# Designing a minibinder against DinB

The target is damage-inducible protein DinB from Bacillales.

Target sequence: MLTLFRYNWQVREEWFDWCEGVPDEDFTRERIGGVGSFLRTLWYIVDSEYSWIRATVEEPDVQLPFERYQTLSQVRALSNTCHHEICPVIEQWTPDMDSKKVHASWRPGETFSSEQVFRHVIAHEIHHMGQLSIWARDIGREPVSANLLDRSLG

Starting binder sequence: SKKEYEDAVDKLLEASLNDKSTYEDLVEALKEVRKYADDLRKKVIDKALEFLEKKLKNAPGAKLRKFVRVFGLILLQPGEKMVKAFNALIAHNQ

Predicted structure:
């Protein structure tokens, strides 16, 4: 489980680097599929991870309003800030914690296992990265590599 | 101004990410945010400074920096949501 989080974080950093070469118009343009743009997709990945992982440790929800995070620099800084809190939670997780019940304030009345939440967060980011790859080709650019086997993931 | 406030919050967040930041460094950064804050946010920041002194001054550095980091994110929310999130943060850290 930890290896897939490290894959996602590594690929996310590469997408941030990749986006530095994208004109602002292409970065913010509304597109078919996903959640609408490179900008909104990267923000959504960060916001979703932050909210769900905090819920696994019973932290109160902190909303990350999209309207505040309207540039690559802002979303990248947000990702880094959130990661400082998220990373220790995931790295300190053990298999015996997988059955721990999770409640999220935005999903009232629903109960999840921590394992379900971790797998959801992993899968959710991978899914949205696939959309970035499609849009990268739409603007004539080579996407970030999705290959896991060539990466050092500790 | 709004830009000066947001720039000060960004510097607060940077300080919260630095493992070498002391309690005094974080308090100074918070006071800089307060300088550019509106009246509501000044009141909230004053309450946060009081909580830091009374409850977190002698806490482990990682816990102190996490509190300040989360508070910095809260300070970028619209006023009504910001107050609700701040109250939840305080309750959680009792």
């Amino acid at each position: 489980m930890l290896t897939l989080f490290r894959y996602n974080w590594q690929v996310r950093e590469e997408w941030f680097d990749w986006c530095e070469g994208v004109p602002d118009e292409d970065f913010t343009r509304e597109r078919i599929g996903g959640v609408g743009s490179f900008l909104r997709t990267l923000w959504y990945i960060v916001d979703s991870e932050y909210s769900w992982i905090r819920a696994t440790v019973e932290e109160p929800d902190v909303q990350l309003p999209f309207e505040r995070y309207q540039t690559l620099s802002q979303v990248r800084a947000l990702s880094n800030t959130c990661h400082h809190e998220i990373c220790p939670v995931i790295e300190q997780w053990t298999p015996d914690m997988d059955s721990k019940k999770v409640h999220a304030s935005w999903r009232p009345g629903e109960t999840f296992s921590s394992e379900q939440v971790f797998r959801h967060v992993i899968a959710h980011e991978i899914h949205h990265m696939g959309q970035l790859s499609i849009w990268a080709r739409d603007i004539g650019r080579e996407p970030v590599s999705a290959n896991l086997l060539d990466r050092s993931l500790g | 101004s709004k830009k000066e406030y947001e720039d000060a919050v960004d510097k607060l967040l940077e300080a919260s990410l630095n493992d070498k930041s002391t309690y005094e460094d974080l308090v100074e950064a918070l006071k800089e945010v307060r300088k550019y804050a509106d009246d509501l946010r000044k009141k909230v920041i004053d309450k946060a400074l009081e909580f830091l002194e009374k409850k977190l001054k002698n806490a482990p550095g990682a816990k102190l920096r996490k509190f300040v980091r989360v508070f910095g994110l809260i300070l970028l929310q619209p006023g009504e949501k910001m107050v609700k999130a701040f109250n939840a943060l305080i309750a959680h850290n009792q």

All structures and binding outcomes described here are computed, not measured.

## Step 1

Would you expect changing the binder's aspartate 10 to asparagine to loosen its predicted hold on the target?

Result: Yes, the predicted hold loosens greatly. Asp10, in helix 1, forms a salt bridge with target Arg68, whereas the variant cannot be placed reliably. Asparagine is similar in size but neutral, which suggests that the charge matters. The starting design remains the template, the best design so far and the basis for the next step.

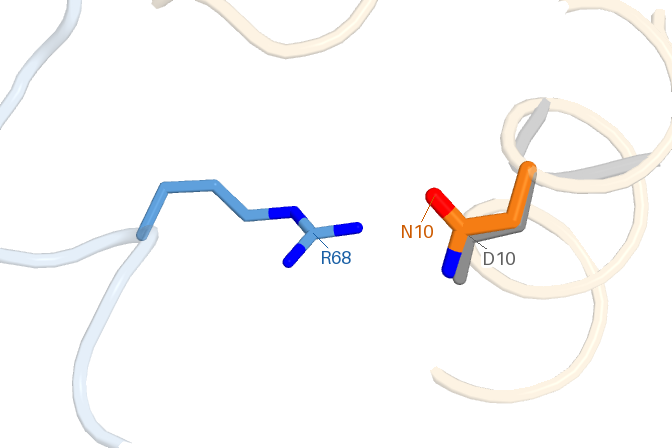
Aspartate 10 to asparagine, overlaid on the template's pose, with the old side chain gray, the new one orange and target Arg68 blue. Throughout, dashed lines are the polar contacts of just the one model drawn; some don't hold up in repeat predictions, and the text doesn't count them.

## Step 2

If only variants with better predicted binding are worth keeping, does glutamate 6 to tyrosine with leucine 76 to lysine qualify?

Result: It does not; predicted binding falls sharply. Binder Glu6, in helix 1, forms a salt bridge with target Arg68, and binder Leu76, in helix 4, rests against the same arginine. The variant has no dependable pose. Removing a negative charge and adding a positive one probably suits Arg68 poorly, though the effects cannot be separated. Neither replacement is kept.

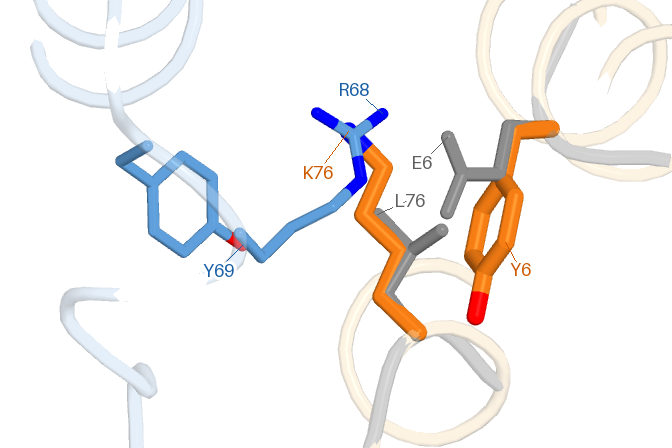
Leucine 76 to lysine and glutamate 6 to tyrosine, overlaid on the template's pose beside target Arg68 and Tyr69.

## Step 3

Is a variant combining leucine 17 to glutamate with histidine 92 to phenylalanine predicted to bind better than the template, worse, or the same?

Result: Far worse. Binder Leu17, in helix 1, lies against target Thr81 and His84. Binder His92, in helix 5, hydrogen-bonds to target Glu59 and leans on it and Pro60. No trustworthy pose emerges for the variant. Glutamate brings charge to a packing site and phenylalanine cannot make the hydrogen bond, so either could be responsible. Both are dropped.

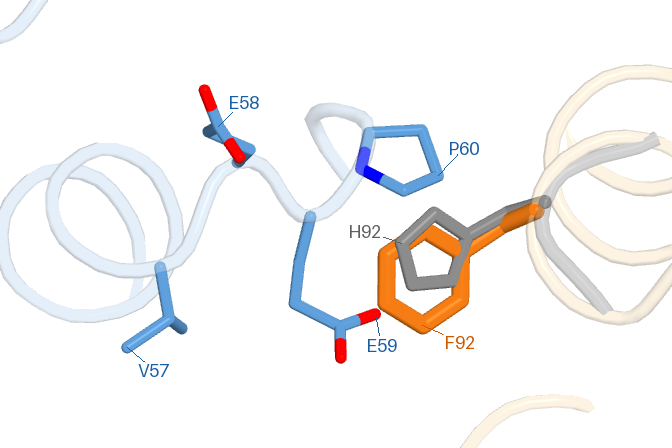
Histidine 92 to phenylalanine, overlaid on the template's pose near target Glu58, Glu59 and Pro60.

## Step 4

How would you characterise the effect of leucine 73 to valine on modelled binding?

Result: Strongly unfavourable; modelled binding suffers. Binder Leu73, in helix 4, nestles against target Tyr50, Leu64 and Thr81, but with valine the binder's placement becomes uncertain. Valine is shorter and branches nearer the backbone, so this largely nonpolar patch may need leucine's particular shape. Leu73 stays.

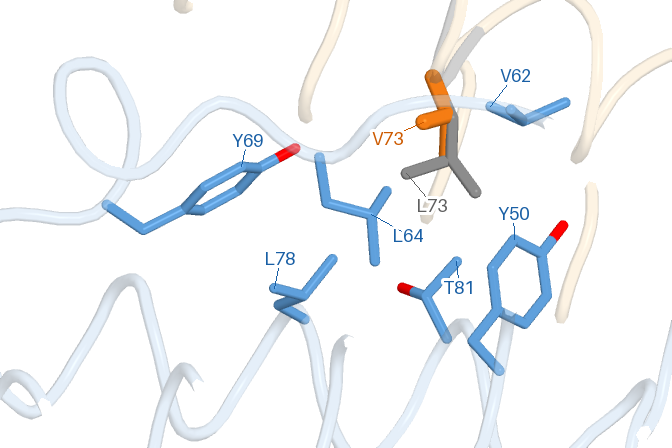
Leucine 73 to valine, overlaid on the template's pose among target residues including Tyr50, Leu64 and Thr81.

## Step 5

Would you expect isoleucine 74 to alanine to weaken the binder's computed grip?

Result: Yes, the computed grip is much weaker. Binder Ile74, in helix 4, makes hydrophobic contact with target Val62, and the alanine variant finds no convincing pose. A lone methyl group probably cannot reach that valine. The template is unchanged.

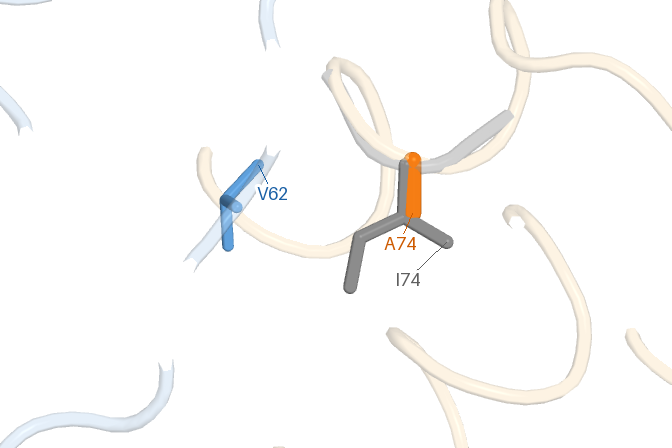
Isoleucine 74 to alanine, overlaid on the template's pose next to target Val62.

## Step 6

Does glutamate 28 to alanine qualify as an improvement in predicted binding?

Result: It qualifies; predicted binding goes up. Binder position 28 lies in helix 2, where neither glutamate nor alanine keeps in touch with the target, so the contacts do not explain the gain. Alanine favours helices and might steady the fold, but that is conjecture. Ala28 joins the template.

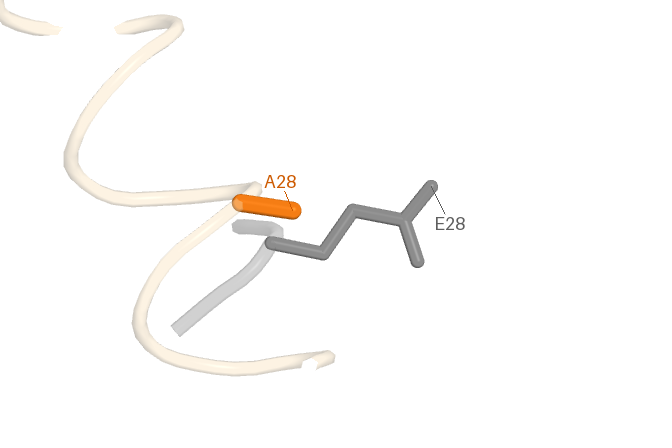
Glutamate 28 to alanine, with no target residue near enough to show.

## Step 7

With lysine 81 to asparagine, is modelled binding better than the template's, worse, or the same?

Result: Better. Binder Lys81, in helix 5, hydrogen-bonds to target Gln63, and asparagine does likewise. A shorter, neutral side chain may make that bond with less loss of flexibility, although the contacts alone do not account for the difference. The template now carries Ala28 and Asn81.

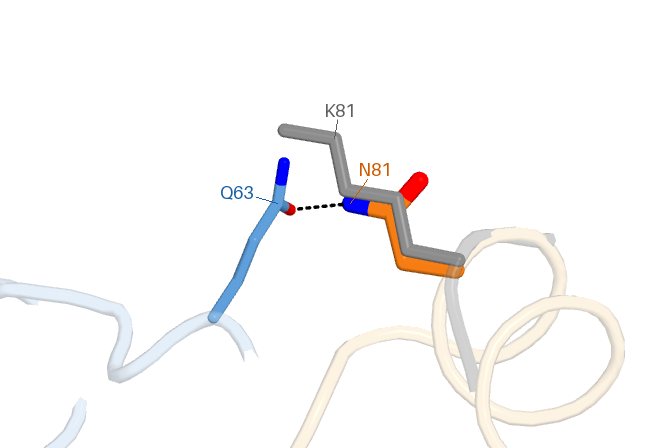
Lysine 81 to asparagine beside target Gln63.

## Step 8

What is the predicted effect of alanine 48 to methionine together with histidine 92 to lysine?

Result: Unfavourable; predicted binding suffers. Binder position 48, in helix 3, has no lasting target contact before or after. At binder position 92, the hydrogen bond to target Glu59 gives way to one with the backbone of target Glu58. Packing also shifts from Glu59 to Glu58, while contact with target Pro60 persists. Losing the Glu59 bond may be the cost, but this step cannot isolate it. Neither replacement is carried forward.

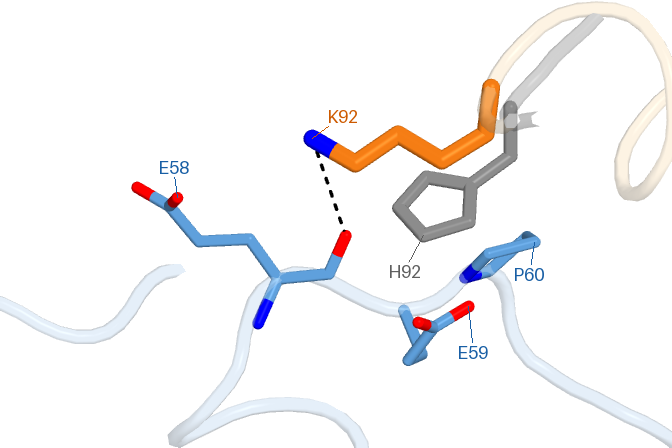
Histidine 92 to lysine beside target Glu58, Glu59 and Pro60.

## Step 9

Would you expect glutamine 77 to tryptophan to loosen the modelled hold on DinB?

Result: Yes, the modelled hold loosens drastically. Gln77, in a binder loop, lies against target Gln63 and hydrogen-bonds to its backbone. With tryptophan, no reliable arrangement is found. The bulky ring probably cannot reproduce the slender amide's bond and may crowd the target. Gln77 stays.

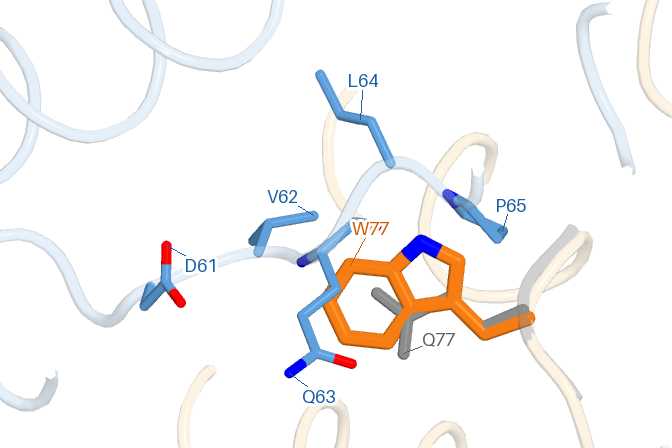
Glutamine 77 to tryptophan, overlaid on the template's pose along target Asp61 through Pro65.

## Step 10

If the budget covers only predicted improvements, does histidine 92 to lysine qualify on its own?

Result: It does not; predicted binding drops steeply. Like histidine, binder Lys92 touches target Glu59 and Pro60, but its hydrogen bond again goes to the backbone of target Glu58 instead of to Glu59. Positive charge therefore seems a poor substitute for histidine's bonding geometry. The milder loss in step 8 hints that binder Met48 offsets some of the damage, though it has no steady contact to explain this. The template keeps His92.

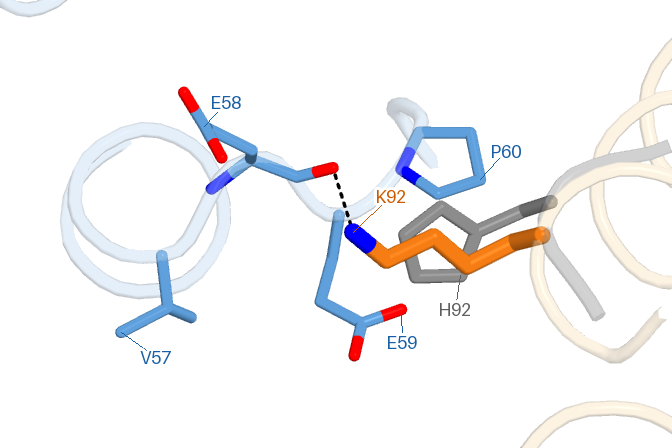
Histidine 92 to lysine with target Val57, Glu58, Glu59 and Pro60.

## Step 11

Does glutamate 6 to glutamine leave computed binding better, worse, or the same?

Result: Much worse. In the template, Glu6 both presses against target Arg68 and forms a salt bridge with it, while the variant lacks a credible pose. Glutamine keeps roughly the shape but removes the charge, so, as in step 1, attraction to Arg68 appears important. Glu6 is retained.

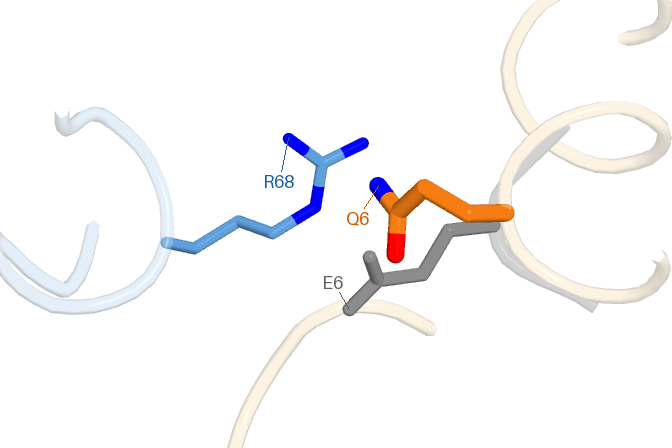
Glutamate 6 to glutamine, overlaid on the template's pose beside target Arg68.

## Step 12

How would you characterise leucine 17 to glutamate combined with leucine 73 to tyrosine?

Result: Highly unfavourable; expected binding suffers. Binder Leu17 covers target Thr81 and His84, and binder Leu73 meets target Tyr50, Leu64 and Thr81. The variant cannot be positioned with confidence. Tyrosine may be too large where valine seemed too small, and glutamate may pack poorly. Glu17 also appears in step 3, but with another partner, so the blame remains unassigned. Both leucines stay.

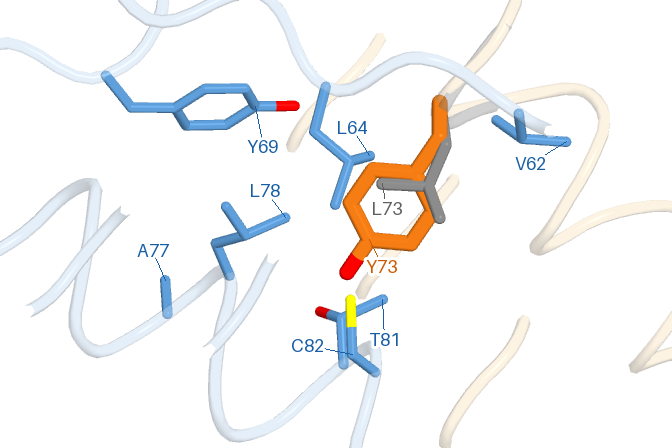
Leucine 73 to tyrosine, overlaid on the template's pose among target residues including Leu64, Leu78 and Thr81.

## Step 13

Would you expect aspartate 10 to tryptophan plus histidine 92 to methionine to slacken the predicted hold?

Result: Yes, the predicted hold is far weaker. Binder Asp10 pairs with target Arg68, and binder His92 bonds to target Glu59 while touching it and Pro60. The variant yields no dependable pose. Tryptophan cannot form the salt bridge and methionine cannot donate the hydrogen bond, so both may contribute. The template stands.

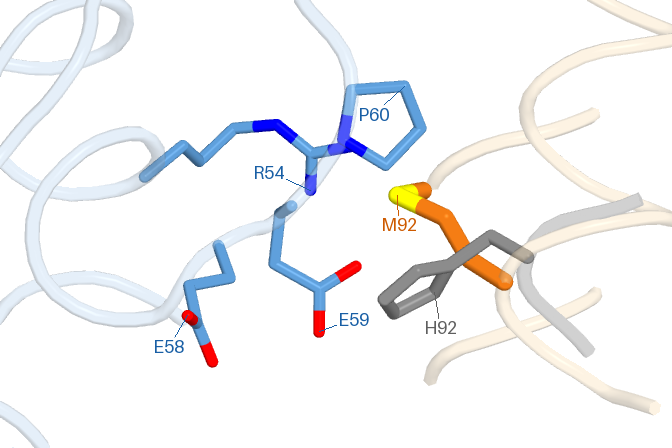
Histidine 92 to methionine, overlaid on the template's pose near target Arg54, Glu58, Glu59 and Pro60.

## Step 14

Does glutamate 4 to lysine earn a place by improving modelled binding?

Result: It does not; modelled binding falls a long way. Binder Glu4, in helix 1, has no persistent target contact, yet the variant loses its reliable pose. The contacts offer no explanation. Reversing a charge near binder Glu6 and Asp10 could perhaps reduce that helix's attraction to target Arg68. Glu4 is kept.

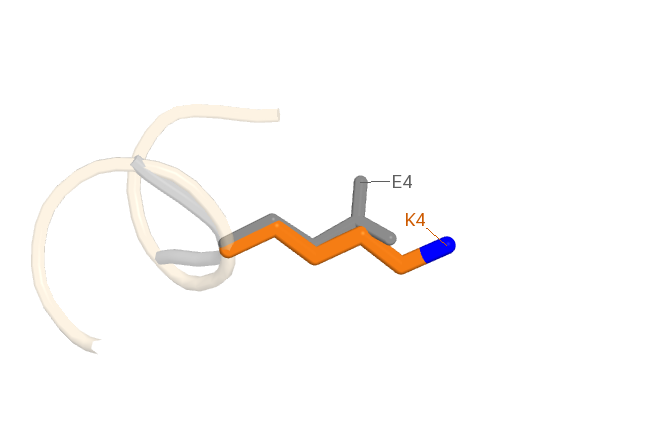
Glutamate 4 to lysine, overlaid on the template's pose, with no target residue close enough to draw.

## Step 15

Is asparagine 81 to histidine with alanine 85 to serine better than the template for predicted binding, worse, or the same?

Result: Better. Both positions lie in binder helix 5. His81 preserves the hydrogen bond to target Gln63, and Ser85 just grazes target Asp61, where alanine has no steady contact. Meanwhile, binder Gln77 stops packing against target Gln63 but still bonds to its backbone. The new polar side chains may suit this target loop, though neither can be credited alone. Both are carried forward.

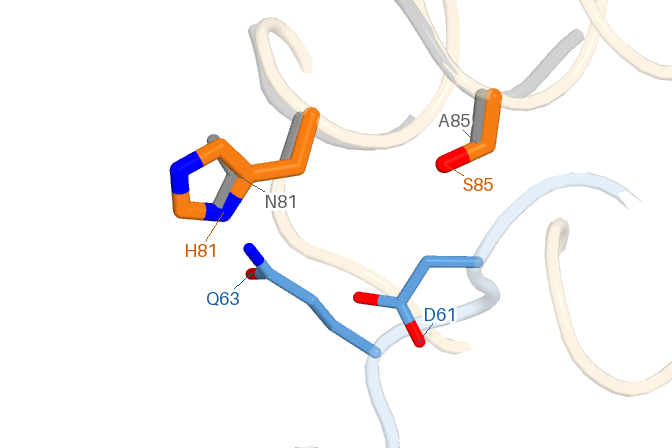
Asparagine 81 to histidine and alanine 85 to serine, with target Asp61 and Gln63.

## The final design

The best design overall combines glutamate 28 to alanine, lysine 81 to histidine (by way of asparagine) and alanine 85 to serine. It is predicted to bind far better than the starting design, and its interface is modelled with confidence.

Final binder sequence: SKKEYEDAVDKLLEASLNDKSTYEDLVAALKEVRKYADDLRKKVIDKALEFLEKKLKNAPGAKLRKFVRVFGLILLQPGEHMVKSFNALIAHNQ

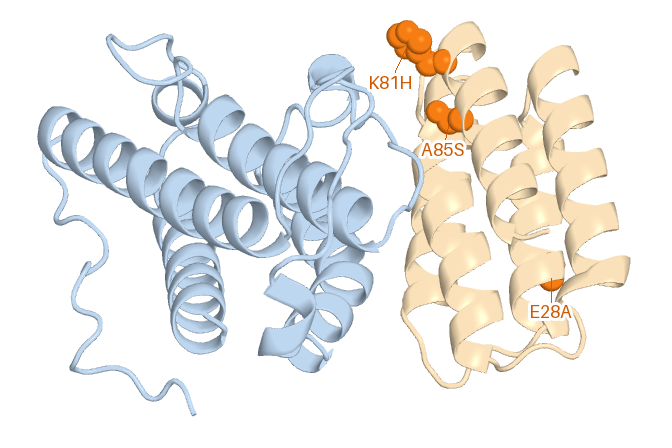
The final complex, with the target pale blue, the binder pale orange and side chains that differ from the start as orange spheres.

## What DinB wants from a binder

The predictions favour acidic side chains at binder positions 6 and 10, facing target Arg68, with binder Leu76 alongside. They also favour well-fitted aliphatic side chains: binder Leu73 against target Tyr50, Leu64 and Thr81, and binder Ile74 against target Val62. Binder Leu17 extends this packing to target His84, although it and Leu76 are tested only in paired replacements.

Along the target's loop, the predictions favour specific hydrogen bonds: binder Gln77 to the Gln63 backbone, binder His92 to Glu59, and a polar residue at binder position 81 to Gln63. There, histidine accompanied by Ser85 fares best. Binder Lys66 forms a salt bridge with target Glu59, binder Arg69 lies against target Thr81 and His84, and binder Ala88 meets target Pro60, but no alternatives to these are tested.

The predictions argue against neutralising the acids facing target Arg68, shrinking binder Leu73 or Ile74, and putting tryptophan at binder position 77 or lysine at 92. Positions without steady contacts also deserve care, since the predictions favour binder Ala28 and strongly disfavour Lys4.